Designing an antibody Fv against a MoaD/ThiS family protein

The target is a MoaD/ThiS family protein from Hyphomicrobiales: MSIRVHGRLHGLLRLIVDDPEGKCDVQLAPDADVNEFLDHIGARNKAWIVSVNGTLRLGGHKLQDGDEIDCYPQLSGG

The starting Fv, numbered sequentially along each chain: VH: QVQLQQSGAELVRAGSSVKMSCKASGYTFTNYLMNWVKQRPGQGLEWIGYILALLGLTSYNEKFKGKTTLTVDRSSSTAYMQLRSLTSEDAAVYFCARTDHYGGSIEGRYMGSWGQGTTLTVSS VL: DIQMTQTTSSLSASLGDRVTISCRASQDIYKDFNWYQQKPDGTVKLLIYYTDNLQSGVPSRFSGSGSGTDYSLTISNLEHEDIATYFCQQDYDLPLTFGGGTKLEIK

In silico complex, binder last:
């Protein structure tokens, strides 16, 4: 059974998707993690900070249907 | 040079709260995650959680939710950890540590700079 | 949670020896794995990041290796300043977790 997750890409990451607000809806395998989401949208090596439902997560975090995922690029000066 | 200067040793009564600090210098404070790590006497290291200084976003080890609150003061480049409802189990050394990473992605992170530790003693 | 196991809690060796400290993860962590050193005075520093990358300022006699669930730290030509406790740590998923530590003593 696939899951559907809701992404929002912030800052310059918005250029990765066809939505001007950086939003995307993605269907993934039922056992997908954050890394699989990032691979699917082409952001794996560009997303520095990821939150899922408002909590910081890492690439191994397993996603659930309806999860809201925010992605941030690395900030300048770092 | 990155420096993390932690506040001094604390002796605090059981049942009360304590707030300890970690003052950062030598880098752009808002651009990094700050970790907190617990070590009980003679024991190993336990990750408490971390906070992204710019956004205030956190993640906590579930074991420490309800016990701890992580905050930052961006104007003074200082991270804080509050422990509440202290018991003898909270007596430990607490470290702050800055997350660095290998590349510009979510992978390859490590605690590259550590504070000197703050010793907490809990009196009954 | 991902458990990190260091089965050897303490290790005695002689000056000049080569020692290997092992760490096992309860699942694949895809090399997202680090080593830390804690000196007897309690100070902690990073030694190795992302399995086999040497942190700046760490002597080249330290090296790391591993993949999947099995990782190791090797210290060649043991010196007095290597008396410390060594902790492995995974950074693949939260909570971040450490091994129980391996205390190295010089006999």
């Amino acid at each position: 059974m696939s899951i559907r997750v809701h992404g929002r890409l912030h800052g310059l990451l918005r250029l990765i998707v066809d939505d001007p607000e950086g939003k995307c809806d993605v269907q993934l395998a039922p056992d997908a993690d954050v890394n699989e989401f990032l691979d699917h949208i082409g952001a794996r090596n560009k997303a520095w900070i990821v939150s899922v439902n408002g909590t910081l997560r890492l690439g191994g975090h397993k996603l659930q249907d309806g999860d809201e995922i925010d992605c941030y690029p690395q900030l300048s000066g770092g | 040079q990155v420096q993390l200067q932690q506040s001094g040793a604390e002796l605090v009564r059981a049942g009360s709260s304590v707030k300890m600090s970690c003052k950062a210098s030598g880098y752009t404070f808002t651009n990094y995650l700050m970790n907190w790590v617990k070590q009980r006497p003679g024991q190993g290291l336990e990750w408490i959680g971390y906070i992204l200084a710019l956004l205030g976003l956190t993640s906590y080890n579930e074991k420490f939710k309800g016990k701890t609150t992580l905050t930052v003061d961006r104007s003074s480049s200082t991270a804080y950890m509050q422990l509440r409802s202290l018991t003898s189990e909270d007596a430990a050394v607490y470290f702050c540590a800055r997350t660095d990473h290998y590349g510009g992605s979510i992978e390859g992170r490590y605690m590259g700079s550590w504070g000197q530790g703050t010793t907490l003693t809990v009196s009954s | 949670d991902i458990q990190m196991t260091q089965t050897t809690s303490s290790l005695s060796a002689s000056l000049g020896d080569r020692v290997t400290i092992s760490c096992r993860a309860s699942q694949d962590i895809y090399k997202d794995f680090n080593w830390y050193q804690q000196k007897p005075d309690g100070t902690v520093k990073l030694l190795i990041y992302y399995t086999d990358n040497l942190q700046s300022g760490v002597p080249s006699r330290f090296s790391g290796s591993g993949s999947g669930t099995d990782y190791s730290l090797t210290i060649s030509n043991l010196e007095h300043e290597d008396i410390a406790t060594y902790f492995c740590q995974q950074d693949y998923d939260l909570p971040l977790t450490f091994g129980g530590g391996t205390k190295l003593e010089i006999k």

Every structure and binding outcome here comes from prediction, not measurement.

1. What does heavy-chain S59D, in CDR-H2, do to the starting design? Result: computed binding goes down sharply. The serine rests against target Leu56 and hydrogen-bonds to its backbone. With aspartate, the complex cannot be modelled reliably, so there are no new contacts to explain the loss.

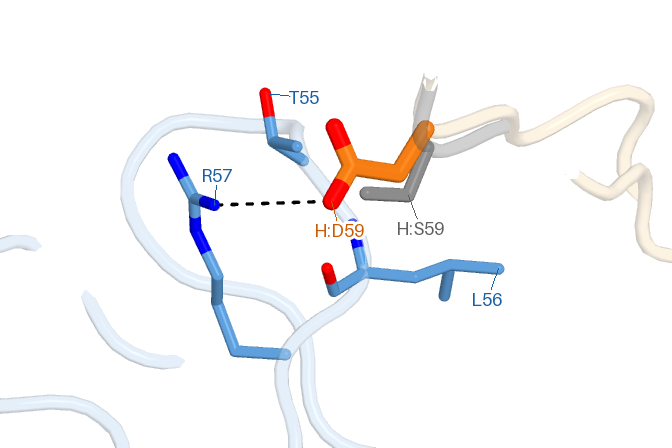
Heavy-chain S59D, with the old side chain gray, the new one orange, and target Thr55, Leu56 and Arg57 blue. In every panel, a dashed line is a polar contact in that particular model; the discussion ignores those that don't recur across predictions.

2. How does light-chain L94F, in CDR-L3, fare? Result: it is strongly disfavored by the calculation. Leucine contacts target Leu58, while phenylalanine spreads over target Leu56, Arg57 and Leu58. The broader contact does not explain the loss, though the ring may be too bulky here.

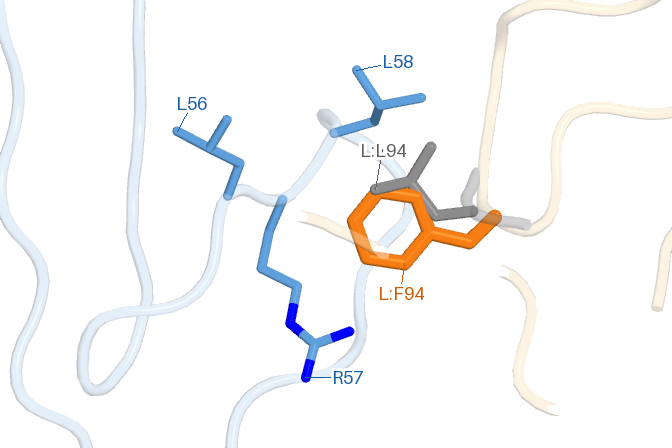
Light-chain L94F with target Leu56, Arg57 and Leu58.

3. What follows from heavy-chain L54P, in CDR-H2? Result: it is predicted to destabilize the complex. Leucine lies against target Leu75, whereas proline makes no lasting contact, and heavy-chain His101 loses its hydrogen bond to target Trp48. Proline may both remove hydrophobic contact and reshape the loop.

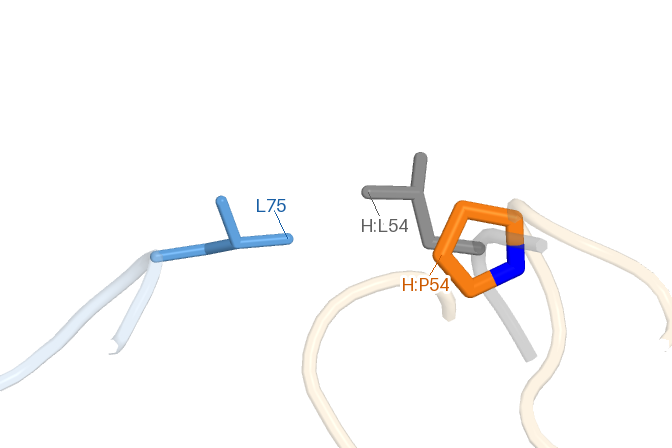
Heavy-chain L54P with target Leu75.

4. What about heavy-chain R109Q, in CDR-H3? Result: computed binding goes up, making this the best design so far. Arginine hydrogen-bonds to the backbone of target Trp48, while glutamine only grazes target Trp48 and Leu58. These contacts leave the gain unexplained, but a smaller, neutral residue may suit such hydrophobic neighbors.

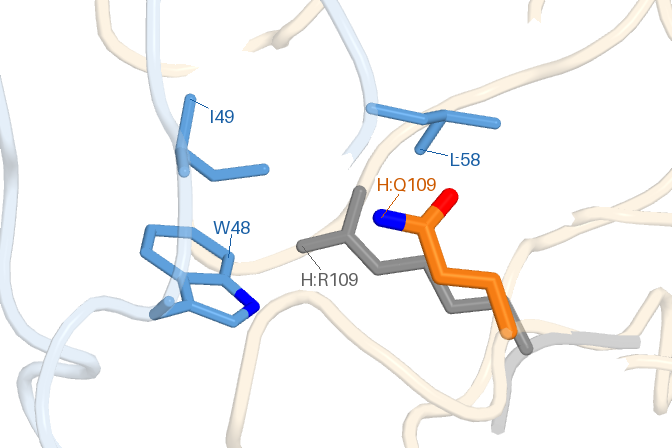
Heavy-chain R109Q with target Trp48, Ile49 and Leu58.

5. How does heavy-chain S59G compare? Result: the calculation favors it, and it is carried forward. Glycine gives up serine's hydrogen bond and close contact with target Leu56, merely brushing target Thr55 and Leu56. Since contact is lost, the benefit may lie in extra room or backbone freedom.

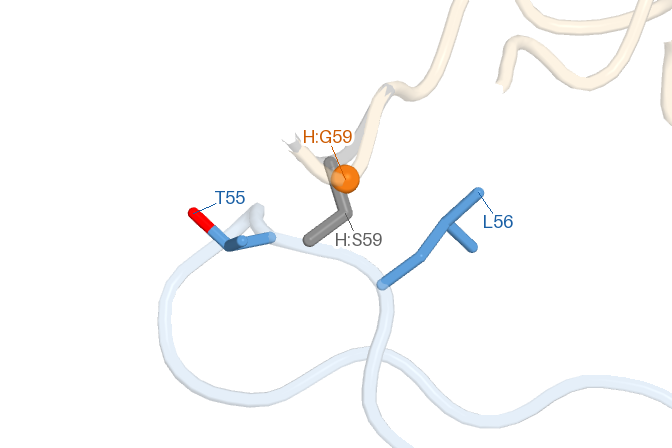
Heavy-chain S59G with target Thr55 and Leu56.

6. What happens with heavy-chain N31Q+Y50T+G59L, across CDR-H1 and CDR-H2? Result: computed binding falls steeply. Beforehand, heavy-chain Asn31 meets target Leu75, Tyr50 leans on target Leu56, and Gly59 skims target Thr55 and Leu56. The variant has no trustworthy pose, and no single replacement can be blamed.

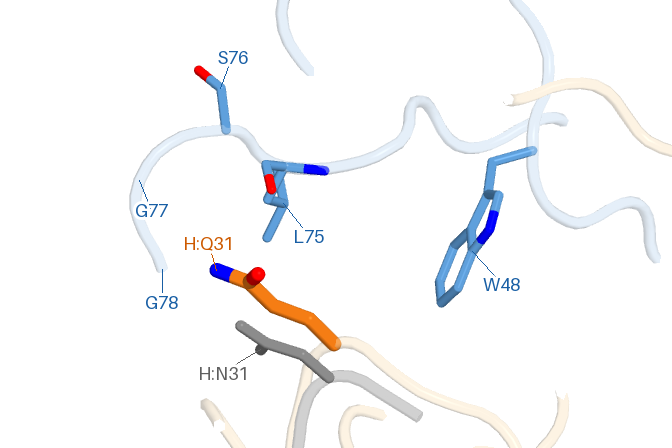
Heavy-chain N31Q with target Trp48, Leu75, Ser76, Gly77 and Gly78.

7. And heavy-chain N31A+G59L with light-chain L94K? Result: this variant is heavily disfavored by the calculation. The old residues sit by target Leu75, Thr55/Leu56 and Leu58, respectively, and the new ones cannot be placed reliably. Crowding from G59L, shared with the previous variant, is plausible, as is a cost for putting lysine's charge beside target Leu58.

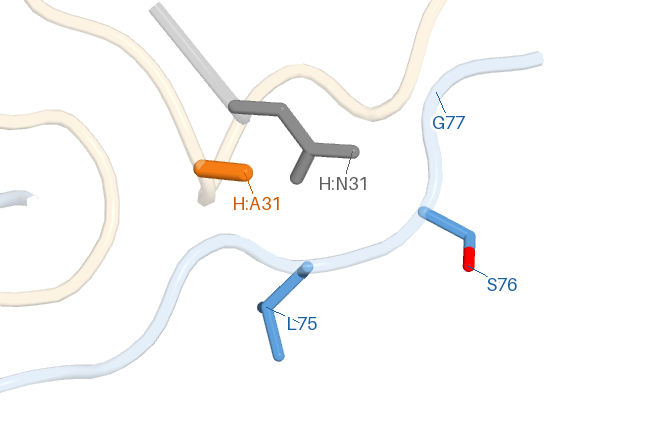
Heavy-chain N31A with target Leu75, Ser76 and Gly77.

8. What does heavy-chain L55F, in CDR-H2, bring? Result: computed binding goes down. Both side chains contact target Tyr72, but with phenylalanine, heavy-chain Leu57 loses its own contact with that tyrosine. The larger ring may displace its neighbor.

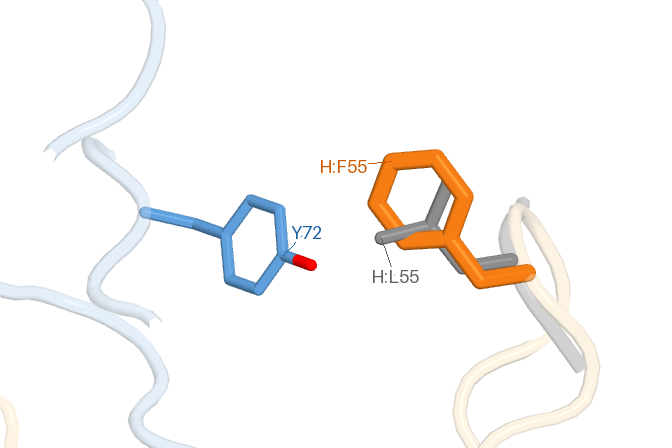
Heavy-chain L55F with target Tyr72.

9. How does heavy-chain S105T, in CDR-H3, turn out? Result: predicted binding is about the same, and the replacement is not kept. Serine and threonine both sit against target Asn45, so the extra methyl group seems to add little.

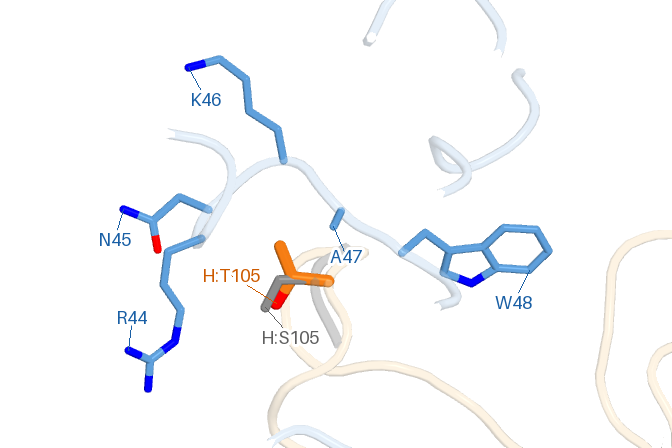
Heavy-chain S105T with target Arg44 through Trp48.

10. What is the effect of heavy-chain L33R, in CDR-H1? Result: it is predicted to destabilize the complex greatly. Leucine rests on target Ile49, while arginine reaches target Leu56 instead. Heavy-chain Leu52 also parts from target Trp48, and heavy-chain Leu57 from target Tyr72. A long, charged side chain probably disrupts this hydrophobic cluster.

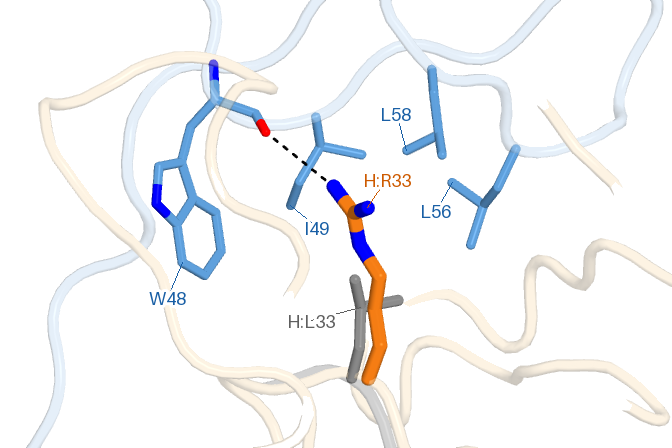
Heavy-chain L33R with target Trp48, Ile49, Leu56 and Leu58.

11. Where does heavy-chain T58P, in CDR-H2, lead? Result: computed binding drops sharply. Threonine's backbone hydrogen-bonds to that of target Leu56, whereas proline only grazes target Thr55 and Leu56. Heavy-chain Leu57 also leaves target Tyr72. Proline's rigid ring and missing amide hydrogen probably prevent pairing with the target backbone.

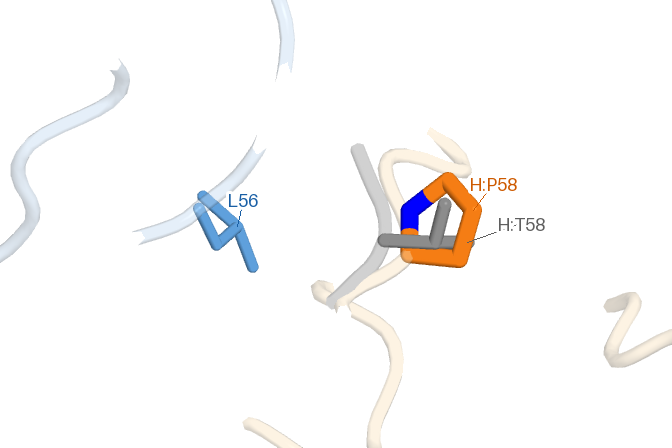
Heavy-chain T58P with target Leu56.

12. What about heavy-chain E107I, in CDR-H3? Result: the calculation disfavors it. Glutamate forms a salt bridge with target Arg44. Isoleucine still lies against the arginine but cannot complement its charge, which likely accounts for the loss.

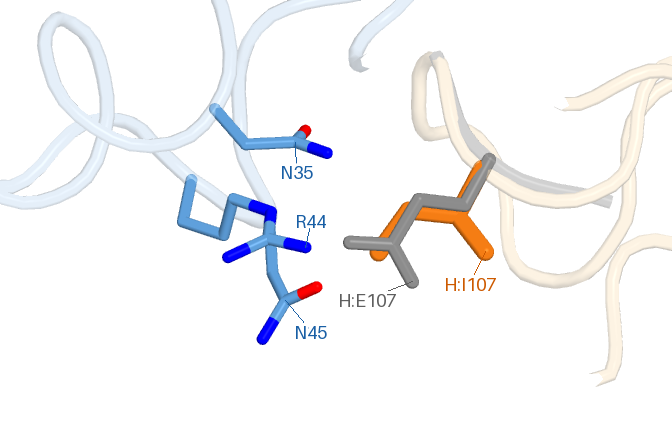
Heavy-chain E107I with target Asn35, Arg44 and Asn45.

13. How does heavy-chain E107Y fare with light-chain D93E+L94F? Result: computed binding goes far down. Tyrosine trades the salt bridge for glancing contact with target Asn35 and Arg44. Light-chain Asp93 sits against target Gly60, while glutamate only skims target Leu58 and Gly60, and phenylalanine again covers target Leu56 through Leu58. Heavy-chain Gln109 gains contact with target Leu58, but heavy-chain Leu33, Leu57 and Thr58 lose their links to target Ile49, Tyr72 and Leu56, respectively. L94F is costly alone and probably contributes.

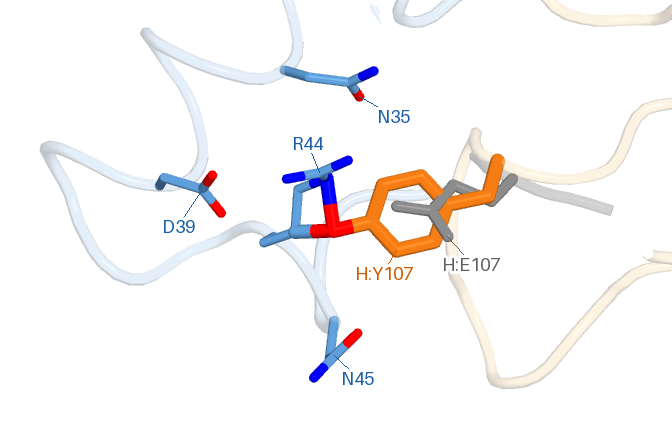
Heavy-chain E107Y with target Asn35, Asp39, Arg44 and Asn45.

14. What comes of heavy-chain L54R+T58V with light-chain L96F, in CDR-L3? Result: the combination is predicted to destabilize the complex severely. Arginine and phenylalanine tighten previously faint contacts with target Leu75 and Leu58, respectively, and valine keeps the backbone bond to target Leu56. However, light-chain Tyr92 loses its hydrogen bonds to target Asp33 and Gly60. Added bulk may shift the light chain, though the replacements' effects cannot be separated.

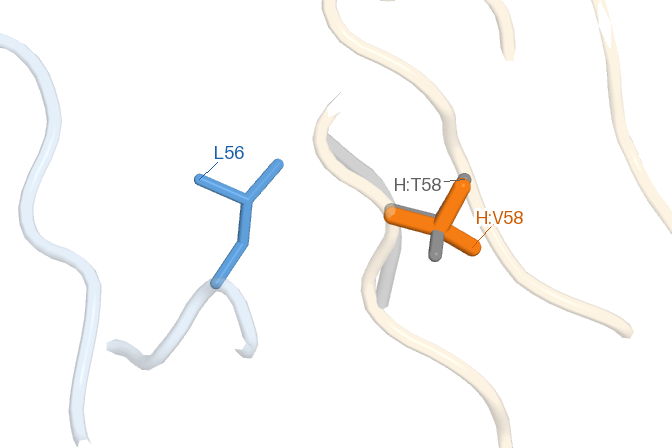
Heavy-chain T58V with target Leu56.

15. What happens with heavy-chain T58D+H101Q+S105T, across CDR-H2 and CDR-H3? Result: the variant is predicted to stabilize the complex and becomes the best design so far. Aspartate keeps the backbone bond to target Leu56. Histidine leans on and hydrogen-bonds to target Trp48, while glutamine bonds to both its side chain and its backbone. Threonine extends serine's contact with target Asn45 to Lys46 and Ala47. Heavy-chain Leu54 settles against target Trp48, and heavy-chain Leu55 and Ile106 against target Ile49, although heavy-chain Leu57 leaves target Tyr72. A closer fit around target Trp48 and Ile49 may explain the gain. S105T alone changes little, and the other replacements are not tested separately.

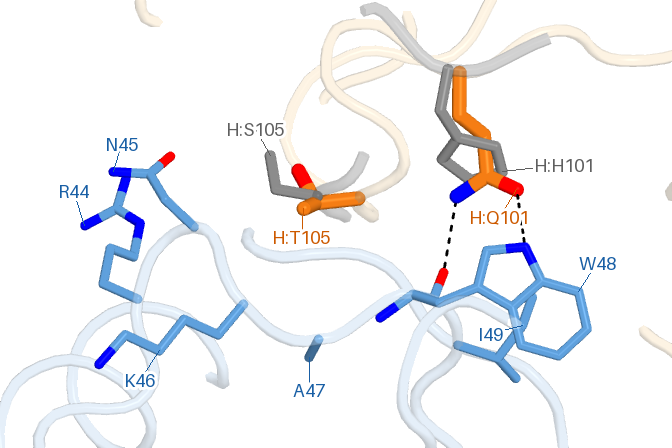
Heavy-chain H101Q+S105T with target Arg44 through Ile49.

16. What does heavy-chain T28F, in CDR-H1, do? Result: computed binding holds roughly level, and the replacement is left out. Threonine has no lasting target contact, and phenylalanine just reaches the target's terminal Gly78, while heavy-chain Leu57 regains target Tyr72. This position seems too peripheral to matter much.

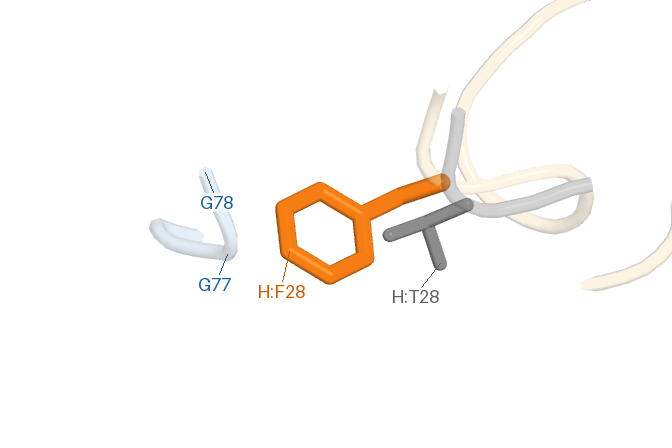
Heavy-chain T28F with target Gly77 and Gly78.

17. How does heavy-chain N31Y+L54F+G59D compare? Result: the calculation strongly disfavors it. Where asparagine brushes target Trp48 and Leu75, tyrosine lies against target Leu75 and Gly78. Phenylalanine keeps leucine's contact with target Leu75 but not Trp48. Aspartate, replacing the loosely touching glycine, meets target Thr55 and forms a salt bridge with target Arg57. Heavy-chain Ile106 gains a backbone bond to target Trp48, yet heavy-chain Asp58 loses its own to target Leu56, and heavy-chain Leu55 leaves target Ile49. Disturbing CDR-H2 apparently outweighs the new contacts.

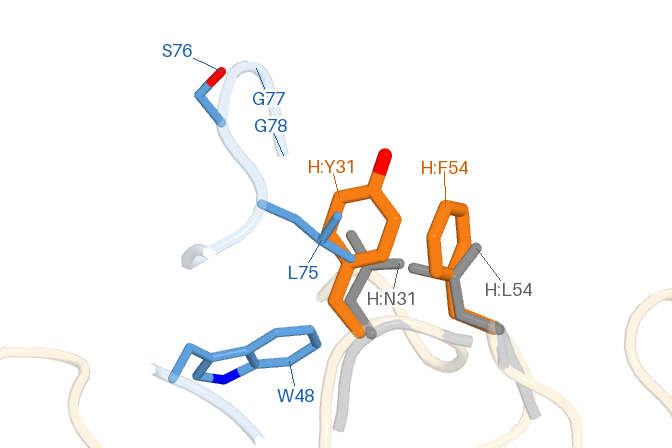
Heavy-chain N31Y+L54F with target Trp48 and Leu75 through Gly78.

The best design overall carries heavy-chain T58D+S59G+H101Q+S105T+R109Q and is predicted to bind far better than the start: VH: QVQLQQSGAELVRAGSSVKMSCKASGYTFTNYLMNWVKQRPGQGLEWIGYILALLGLDGYNEKFKGKTTLTVDRSSSTAYMQLRSLTSEDAAVYFCARTDQYGGTIEGQYMGSWGQGTTLTVSS VL: DIQMTQTTSSLSASLGDRVTISCRASQDIYKDFNWYQQKPDGTVKLLIYYTDNLQSGVPSRFSGSGSGTDYSLTISNLEHEDIATYFCQQDYDLPLTFGGGTKLEIK

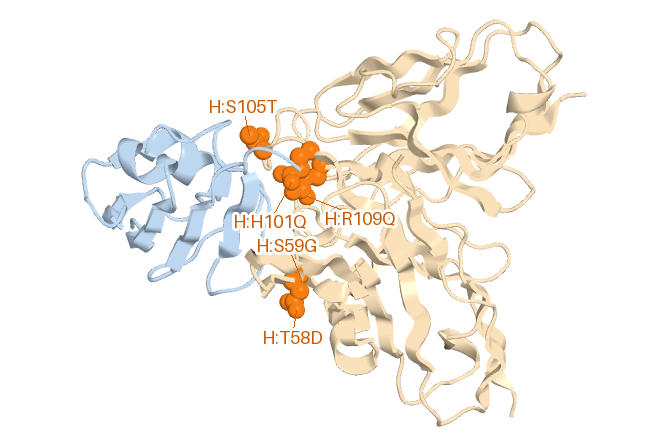
The final complex, with the target pale blue, the binder pale orange and the changed side chains as orange spheres.

Against this target, the predictions favor a largely aliphatic surface over target Trp48, Ile49, Leu56, Leu58, Tyr72 and Leu75. Heavy-chain leucines 33, 52, 54, 55 and 57 supply it, along with heavy-chain Tyr50 and Ile106 and light-chain Leu94. Backbone hydrogen bonds appear to anchor it, joining heavy-chain position 58 to target Leu56, heavy-chain Ile106 to target Ala47, and light-chain Tyr92 to target Gly60.

Around this core, the predictions favor a heavy chain with glycine at 59, neutral glutamine at 109 and glutamate at 107 facing target Arg44. Heavy-chain Asp58, Gln101 and Thr105 are favored as a set, with the glutamine hydrogen-bonding to target Trp48. The calculation disfavors proline at heavy-chain 54 or 58, arginine at heavy-chain 33, phenylalanine at heavy-chain 55 or light-chain 94, and every variant tried with a residue larger than serine at heavy-chain 59. Variants that add contacts while breaking a backbone anchor are also predicted to bind worse.